Q: What surface does this nanobody cover on its target, an EVE domain-containing protein from Rhodococcus sp. SBT000017?

The target is: MIKCNPHKTDLAPMVASVKAHEHWCVADNYRTRLMVPGQPVLFWVSSHPRRGIWGAGTLTGTPVPGPQWKVASDIVLFDEPILASGIQSIAALSALEVFRSPQQSNPSWVDASAWAVIRQLLPSMM

The starting binder is: DVQLQASGGGSVQAGGSLRLSCVASQNIFSFFAMGWYRQVPGSQRERVALITSRRTAYAGSVEGRFTISRDNAKNSIYLQMNNLKPEDSAVYYCRAQSFSSYWGQGTQVTVSS

In silico complex, binder last:
Amino acid sequence: MIKCNPHKTDLAPMVASVKAHEHWCVADNYRTRLMVPGQPVLFWVSSHPRRGIWGAGTLTGTPVPGPQWKVASDIVLFDEPILASGIQSIAALSALEVFRSPQQSNPSWVDASAWAVIRQLLPSMM
Amino acid sequence: DVQLQASGGGSVQAGGSLRLSCVASQNIFSFFAMGWYRQVPGSQRERVALITSRRTAYAGSVEGRFTISRDNAKNSIYLQMNNLKPEDSAVYYCRAQSFSSYWGQGTQVTVSS
């Protein structure tokens, strides 16, 4: 997951364009070194009344080293977020890193079994 | 394998209209979004319009002139382009987005002054 704190990053431009920002800060750690272009990514909004998964898409680049590491992505926002309260009520998802370690820097892991469950929650162009 | 086929391009005088079509090889409900992009030689592709289940979004330069729509039964999206300007001349691409991006073949739009 790529996580957005709305106290640090304004959501309004992203909502208006139905797209998250292209570049996100990531920590210099082993999780970041596993990021490759083409990987699925979930967009998580923290510290918000509608906290949860607001969008999804794909990584478009390898993380770029620097004073603050950055990764490129192509993320579309959903019409309605998938609320954290609903996600956390699902037993298979209650131990996600976004719940266990909410202070953790980007990125957060989603293991294969949790990913399979989350995919069933994702919206479509219905 | 998702295939997108774009059509409806052509030449038109300024102030004219064109309608682009894009047909997906599978049910469009499998995507998060579809949209139209355009590119002139030497520039990056720019998003022109996007459609989701309930929302549309437009580039500022085309807002009020272009309308994106969909026909779910035909697995298709459309771009109605009205009041065309020479600046709208480009190759137009349709896109479908999920955890992968799928691109159609371009269709040329040429607007004469």

A: It covers a largely hydrophobic patch that includes target Val18, Val76, Phe78 and Leu122, along with acidic Asp74 and Asp79 and the tail from Ser124 to Met126. Numbering runs sequentially along each chain, without an antibody scheme. All structures and changes in binding here are computed, and none is confirmed by measurement.

Q: If a binder with alanine 57 to serine were built, would it beat the starting baseline?

A: Probably not; they are predicted to be even, so the baseline stays. In CDR2, alanine only grazes target Ala16, Ser17 and Val18. Serine rests against Ser17 and hydrogen-bonds to its backbone, perhaps merely replacing a bond to water.

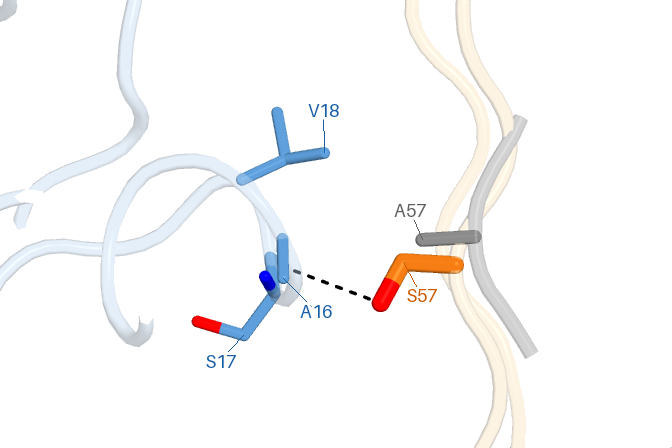
Alanine 57 to serine beside target Ala16, Ser17 and Val18, with the old side chain gray, the new orange and the target blue. The close-ups each come from a single predicted structure, whose polar contacts are dashed; only those that persist from model to model count as bonds in the text.

Q: Does serine 100 to glutamate sacrifice binding strength?

A: No, predicted strength is preserved, and the baseline is unchanged. Either CDR3 residue just brushes target Thr58, so the added charge finds no partner.

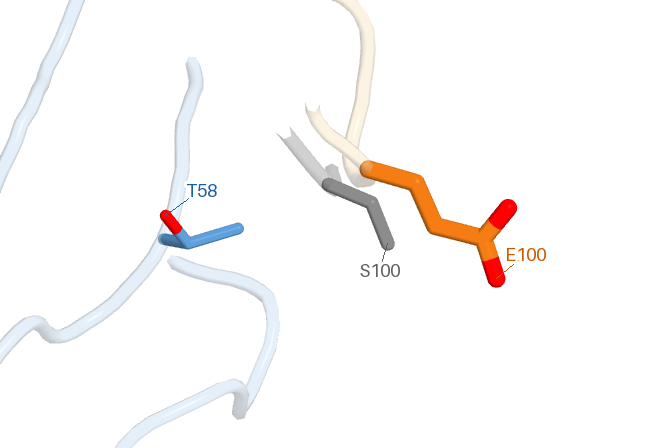
Serine 100 to glutamate, near target Thr58.

Q: Is binding better with serine 30 to arginine and alanine 33 to valine?

A: Yes, it is predicted to be better, and this mutant becomes the baseline. In CDR1, neither residue at 30 makes a lasting contact, while valine keeps alanine's contact with target Val76 and also reaches Val18. Fuller hydrophobic packing plausibly helps, though neither substitution is tested alone.

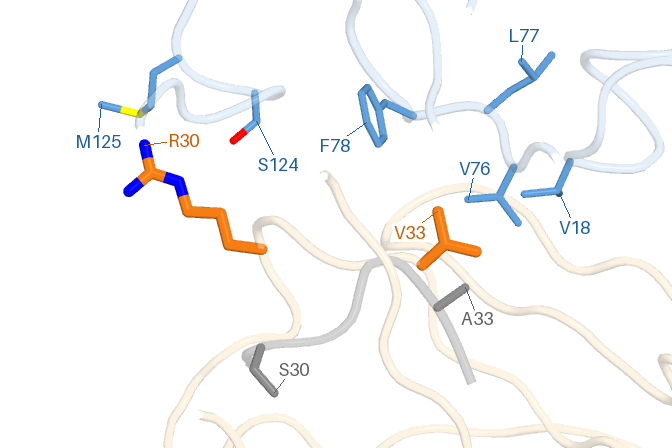
Serine 30 to arginine and alanine 33 to valine, with target Val18 and Val76.

Q: Would a mutant with alanine 57 to asparagine beat the baseline?

A: Probably not; it is expected to fall short. Both residues lie against target Ser17, and the contacts do not explain the loss.

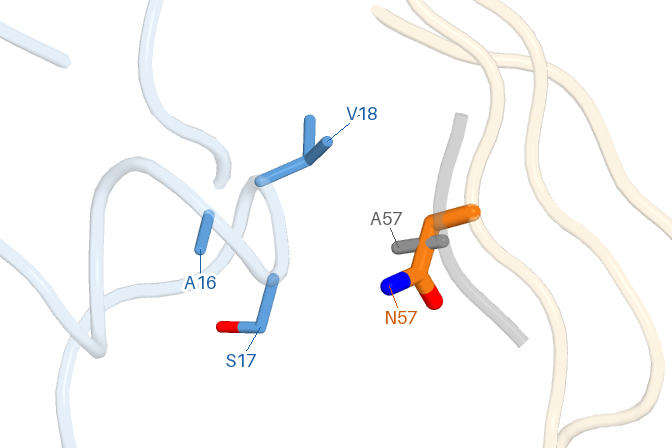
Alanine 57 to asparagine, near target Ala16, Ser17 and Val18.

Q: Do arginine 30 to glutamate and valine 33 to alanine cost binding strength?

A: Yes, predicted strength drops. Binder position 30 still has no steady partner, and alanine retains target Val76 but loses Val18. That fits a useful role for valine, although the charge reversal may also matter.

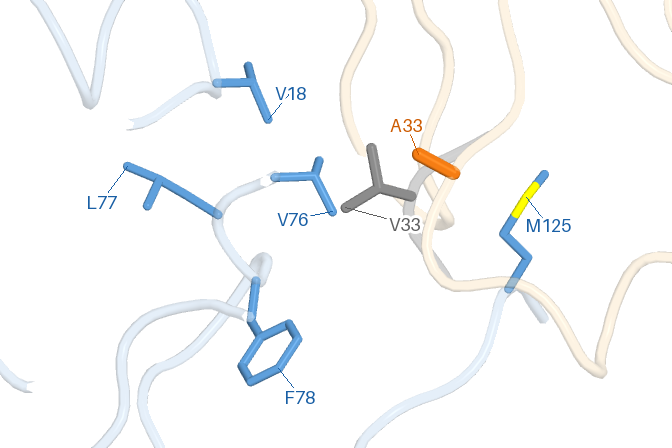
Valine 33 to alanine, with target Val18 and Val76.

Q: Does binding improve with arginine 55 to tyrosine and phenylalanine 99 to aspartate?

A: No, it is predicted to be far worse, with no reliable placement of the binder. In the baseline, CDR2's Arg55 forms a salt bridge with target Asp79 and bonds to the backbones of Val15, Leu77 and Phe78. CDR3's Phe99 packs against target Ala56, Trp115 and Arg119. Tyrosine lacks the positive charge and aspartate is costly to bury, so either could be responsible.

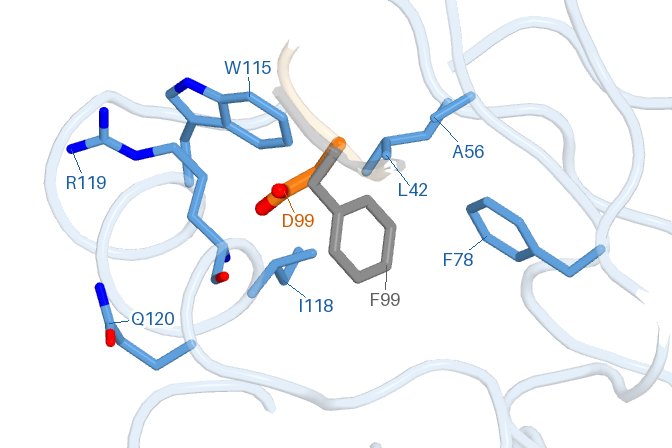
Phenylalanine 99 to aspartate, overlaid on the earlier pose, near target Ala56, Trp115 and Arg119.

Q: Would leucine 50 to phenylalanine with serine 98 to arginine outdo the baseline?

A: Probably not; it is predicted to fall far short, and how it docks is uncertain. CDR2's Leu50 normally meets target Val18, while CDR3's Ser98 skims target Ala56. Both replacements are bulkier and may crowd the interface.

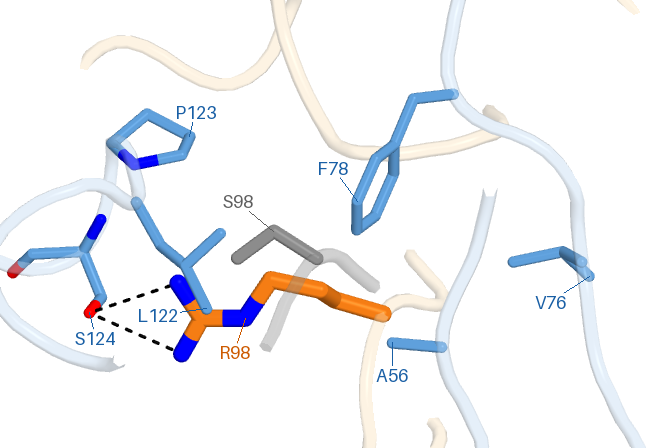
Serine 98 to arginine, with target Ala56, Phe78 and Leu122.

Q: Is strength sacrificed with arginine 95 to lysine and phenylalanine 99 to tyrosine?

A: Yes, the predicted loss is large, and no dependable complex emerges. In CDR3, lysine might not reproduce arginine's salt bridge to target Asp74, or tyrosine's hydroxyl might fit poorly where phenylalanine meets target Ala56 and Trp115. Similar chemistry does not guarantee a similar fit.

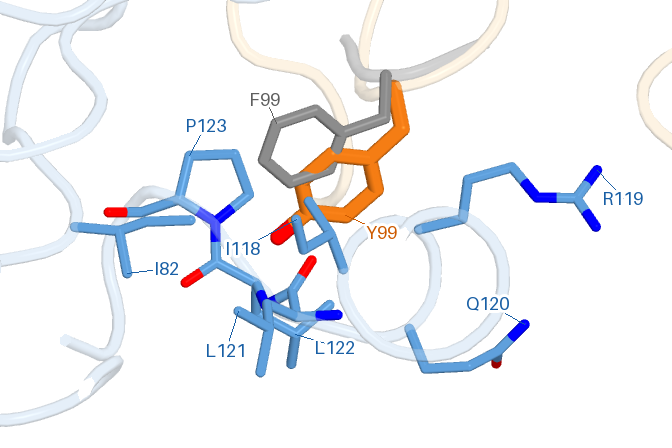
Phenylalanine 99 to tyrosine, overlaid on the earlier pose, near target Arg119 and Leu122.

Q: Does the nanobody bind better with arginine 30 to asparagine and serine 53 to threonine?

A: Yes, modelled binding is better, making this the baseline. Binder position 30 remains unengaged. In CDR2, serine bonds to target Asp79, whereas threonine bonds to the backbone of Met125 and Met126. Holding that tail may help, but the two substitutions' shares are unresolved.

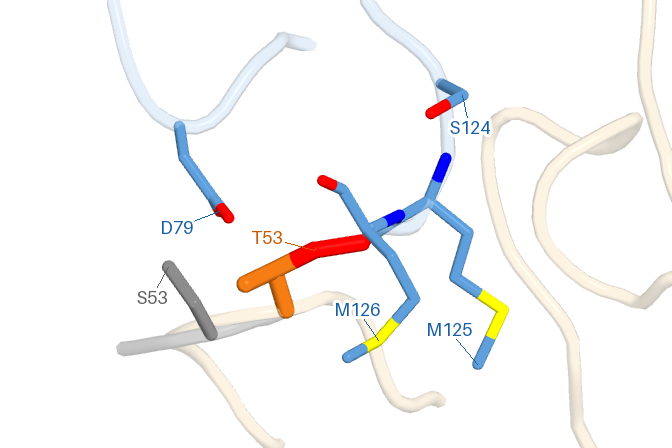
Serine 53 to threonine, with target Asp79, Met125 and Met126.

Q: If built, would phenylalanine 31 to isoleucine beat that baseline?

A: Most likely, yes; it is predicted to bind better and is carried forward. Isoleucine keeps this CDR1 position's backbone bond to target Met125, adds packing against it, and gains a backbone bond to Ser124. Binder Asn30 now bonds to the backbone of target Leu122. The branched side chain seems to seat the loop better along the tail.

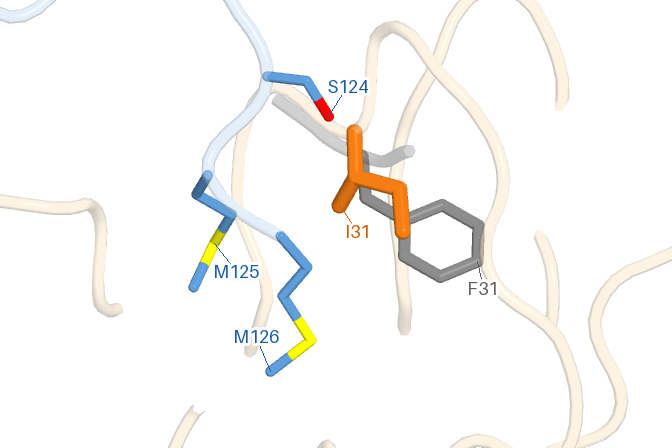
Phenylalanine 31 to isoleucine, beside target Ser124, Met125 and Met126.

Q: Do asparagine 30 to aspartate and isoleucine 31 to phenylalanine give up strength?

A: Yes, a great deal in the prediction. Aspartate loses asparagine's bonds to target Leu122 and Ser124, and phenylalanine loses the Met125 packing while retaining backbone bonding there. Aspartate's side chain cannot donate a hydrogen bond to a backbone carbonyl, which may compound the loss of isoleucine.

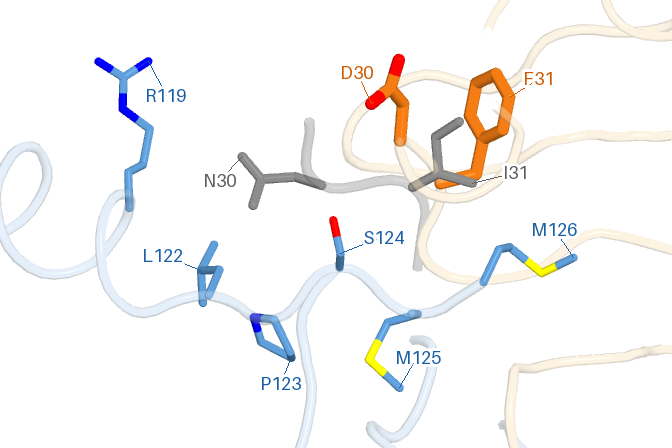
Asparagine 30 to aspartate and isoleucine 31 to phenylalanine, near target Leu122 and Met125.

Q: Is binding better with asparagine 30 to lysine and isoleucine 31 to leucine?

A: No, computed binding is far worse, and the binder shifts. Both positions lose their hydrogen bonds: lysine scarcely reaches target Met126, and leucine lies on Leu122 instead of Met125. Binder Phe32 also leaves target Ala56, Val76 and Phe78, suggesting that these neighbours help position it.

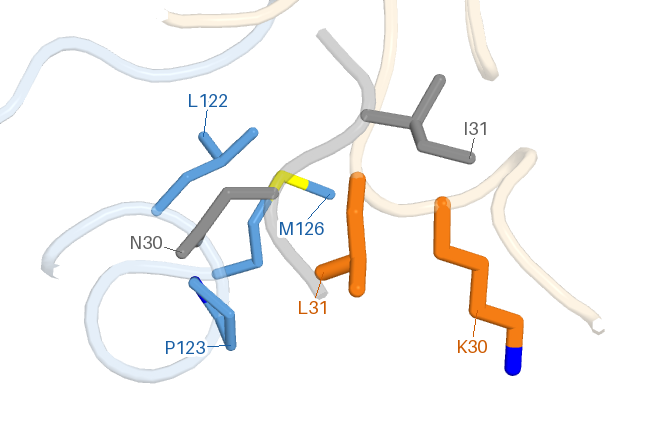
Asparagine 30 to lysine and isoleucine 31 to leucine, with the old binder overlaid on the new pose, near target Leu122 and Met126.

Q: Would threonine 52 to glycine with threonine 53 to arginine surpass the baseline?

A: Probably not; it is expected to fall far short. Glycine gives up threonine's hydrogen bond to target Asp79 and its packing on Val18. Arginine keeps a backbone bond to Asp79 and reaches the tail, but binder Val33, Leu50 and Arg55 all lose target Val18. CDR2 may be loosening.

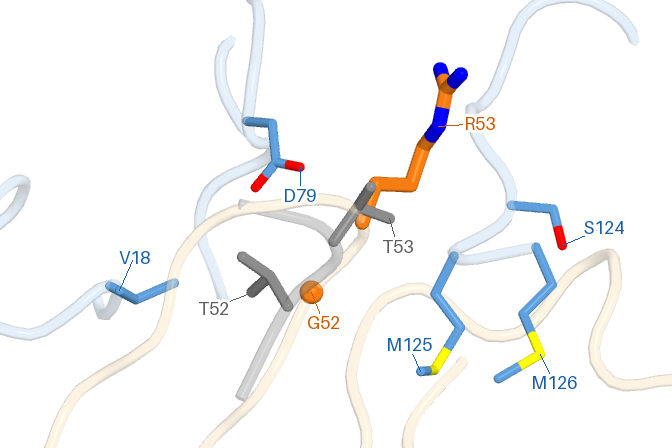
Threonine 52 to glycine and threonine 53 to arginine, with target Val18, Asp79 and Met125.

Q: Do isoleucine 31 to phenylalanine and arginine 54 to lysine sacrifice strength?

A: Yes, predicted binding weakens. In CDR2, lysine preserves arginine's contacts with target Asp79 and its salt bridge to Glu80. Phenylalanine loses the target Ser124 bond and Met125 packing, and is the likelier cause given the earlier single substitution.

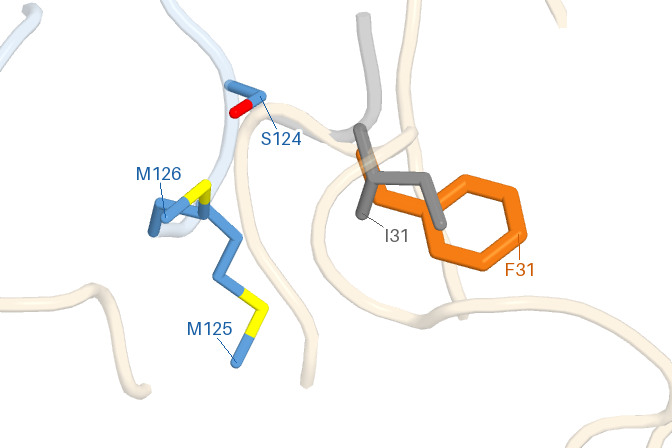
Isoleucine 31 to phenylalanine, beside target Ser124, Met125 and Met126.

Q: Does binding improve with asparagine 30 to aspartate and leucine 50 to isoleucine?

A: No, it is modelled as far worse. Aspartate trades bonds to target Leu122 and Ser124 for a salt bridge with Arg119, while isoleucine keeps target Val18 but loses Lys19. The new charge pair apparently cannot repay those losses.

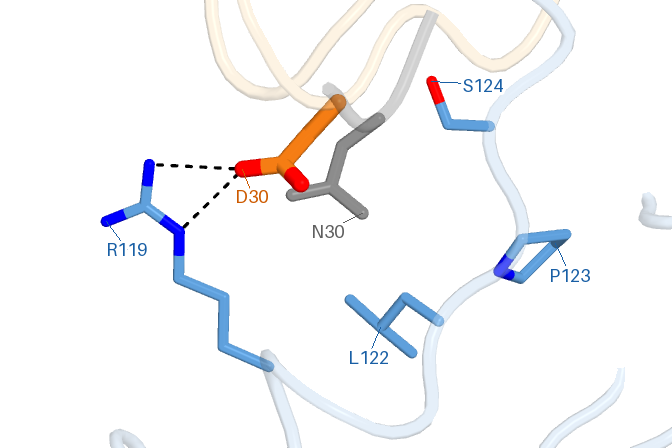
Asparagine 30 to aspartate, with target Arg119, Leu122 and Ser124.

Q: Would a mutant combining isoleucine 31 to phenylalanine and alanine 57 to serine beat the baseline?

A: Probably not; it is predicted to fall short. Serine again adds a bond to target Ser17, while phenylalanine again forfeits the Ser124 bond and Met125 packing. Since serine alone is neutral in the starting design, phenylalanine is the likely cause.

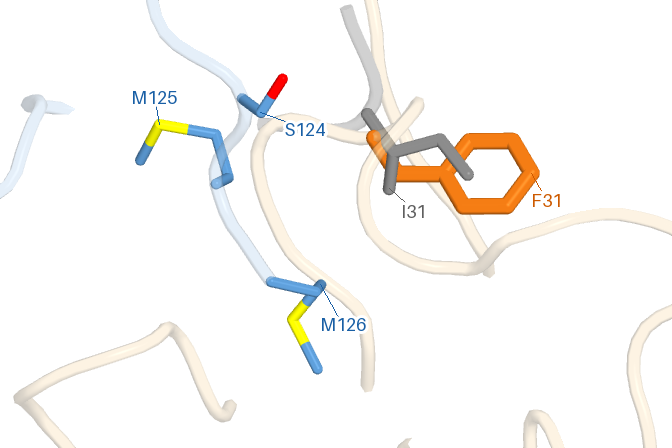
Isoleucine 31 to phenylalanine, near target Ser124 and Met125.

Q: Is strength lost with isoleucine 31 to phenylalanine and valine 33 to alanine?

A: Yes, the computed loss is large. Phenylalanine gives up packing on target Met125, and alanine touches Val76 but no longer Val18. Weakening two separate contact points may explain the size of the drop.

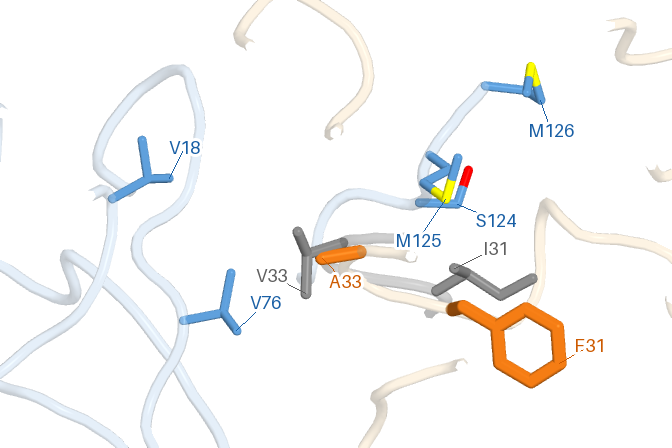
Isoleucine 31 to phenylalanine and valine 33 to alanine, with target Val18, Val76 and Met125.

Q: Which design comes out best overall?

A: The one carrying serine 30 to asparagine, phenylalanine 31 to isoleucine, alanine 33 to valine and serine 53 to threonine. It is predicted to bind far better than the start, with a confidently modelled interface.

Its sequence is: DVQLQASGGGSVQAGGSLRLSCVASQNIFNIFVMGWYRQVPGSQRERVALITTRRTAYAGSVEGRFTISRDNAKNSIYLQMNNLKPEDSAVYYCRAQSFSSYWGQGTQVTVSS

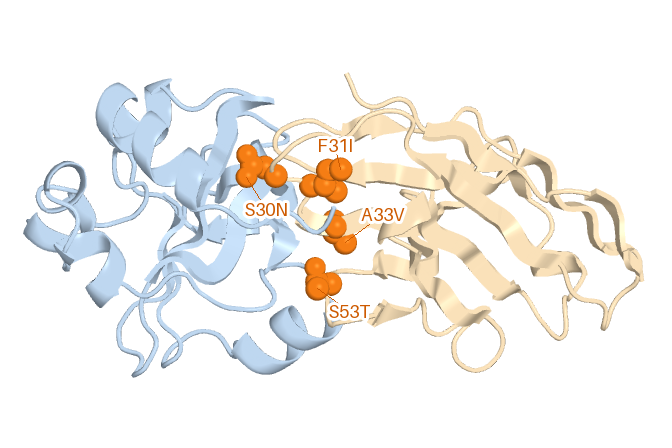
The final complex, with the target pale blue, the binder pale orange and the substituted side chains as orange spheres.

Q: What does this target want from a binder?

A: The predictions favor a CDR1 fitted to the target's tail, with a hydrogen-bond donor, asparagine, at 30 and isoleucine at 31, the only gain isolated by a single substitution. They favor nonpolar cover from binder Phe32, Val33, Leu50 and Phe99 over target Val18, Ala56, Val76, Phe78 and Leu122.

The acidic residues take polar or positive partners: binder Thr52, Thr53 and Arg55 meet target Asp79, binder Arg54 meets target Glu80, and binder Arg95 and Gln97 meet target Asp74.

In the binder, the predictions argue against phenylalanine at 31 and asparagine at 57. With less certainty, because the substitutions come in pairs, they also disfavor acidic residues at 30, shrinking 33 or 52, adding bulk at 50 or 98, and replacing Arg55, Arg95 or Phe99. An extra hydrogen bond or salt bridge is not by itself enough to improve predicted binding.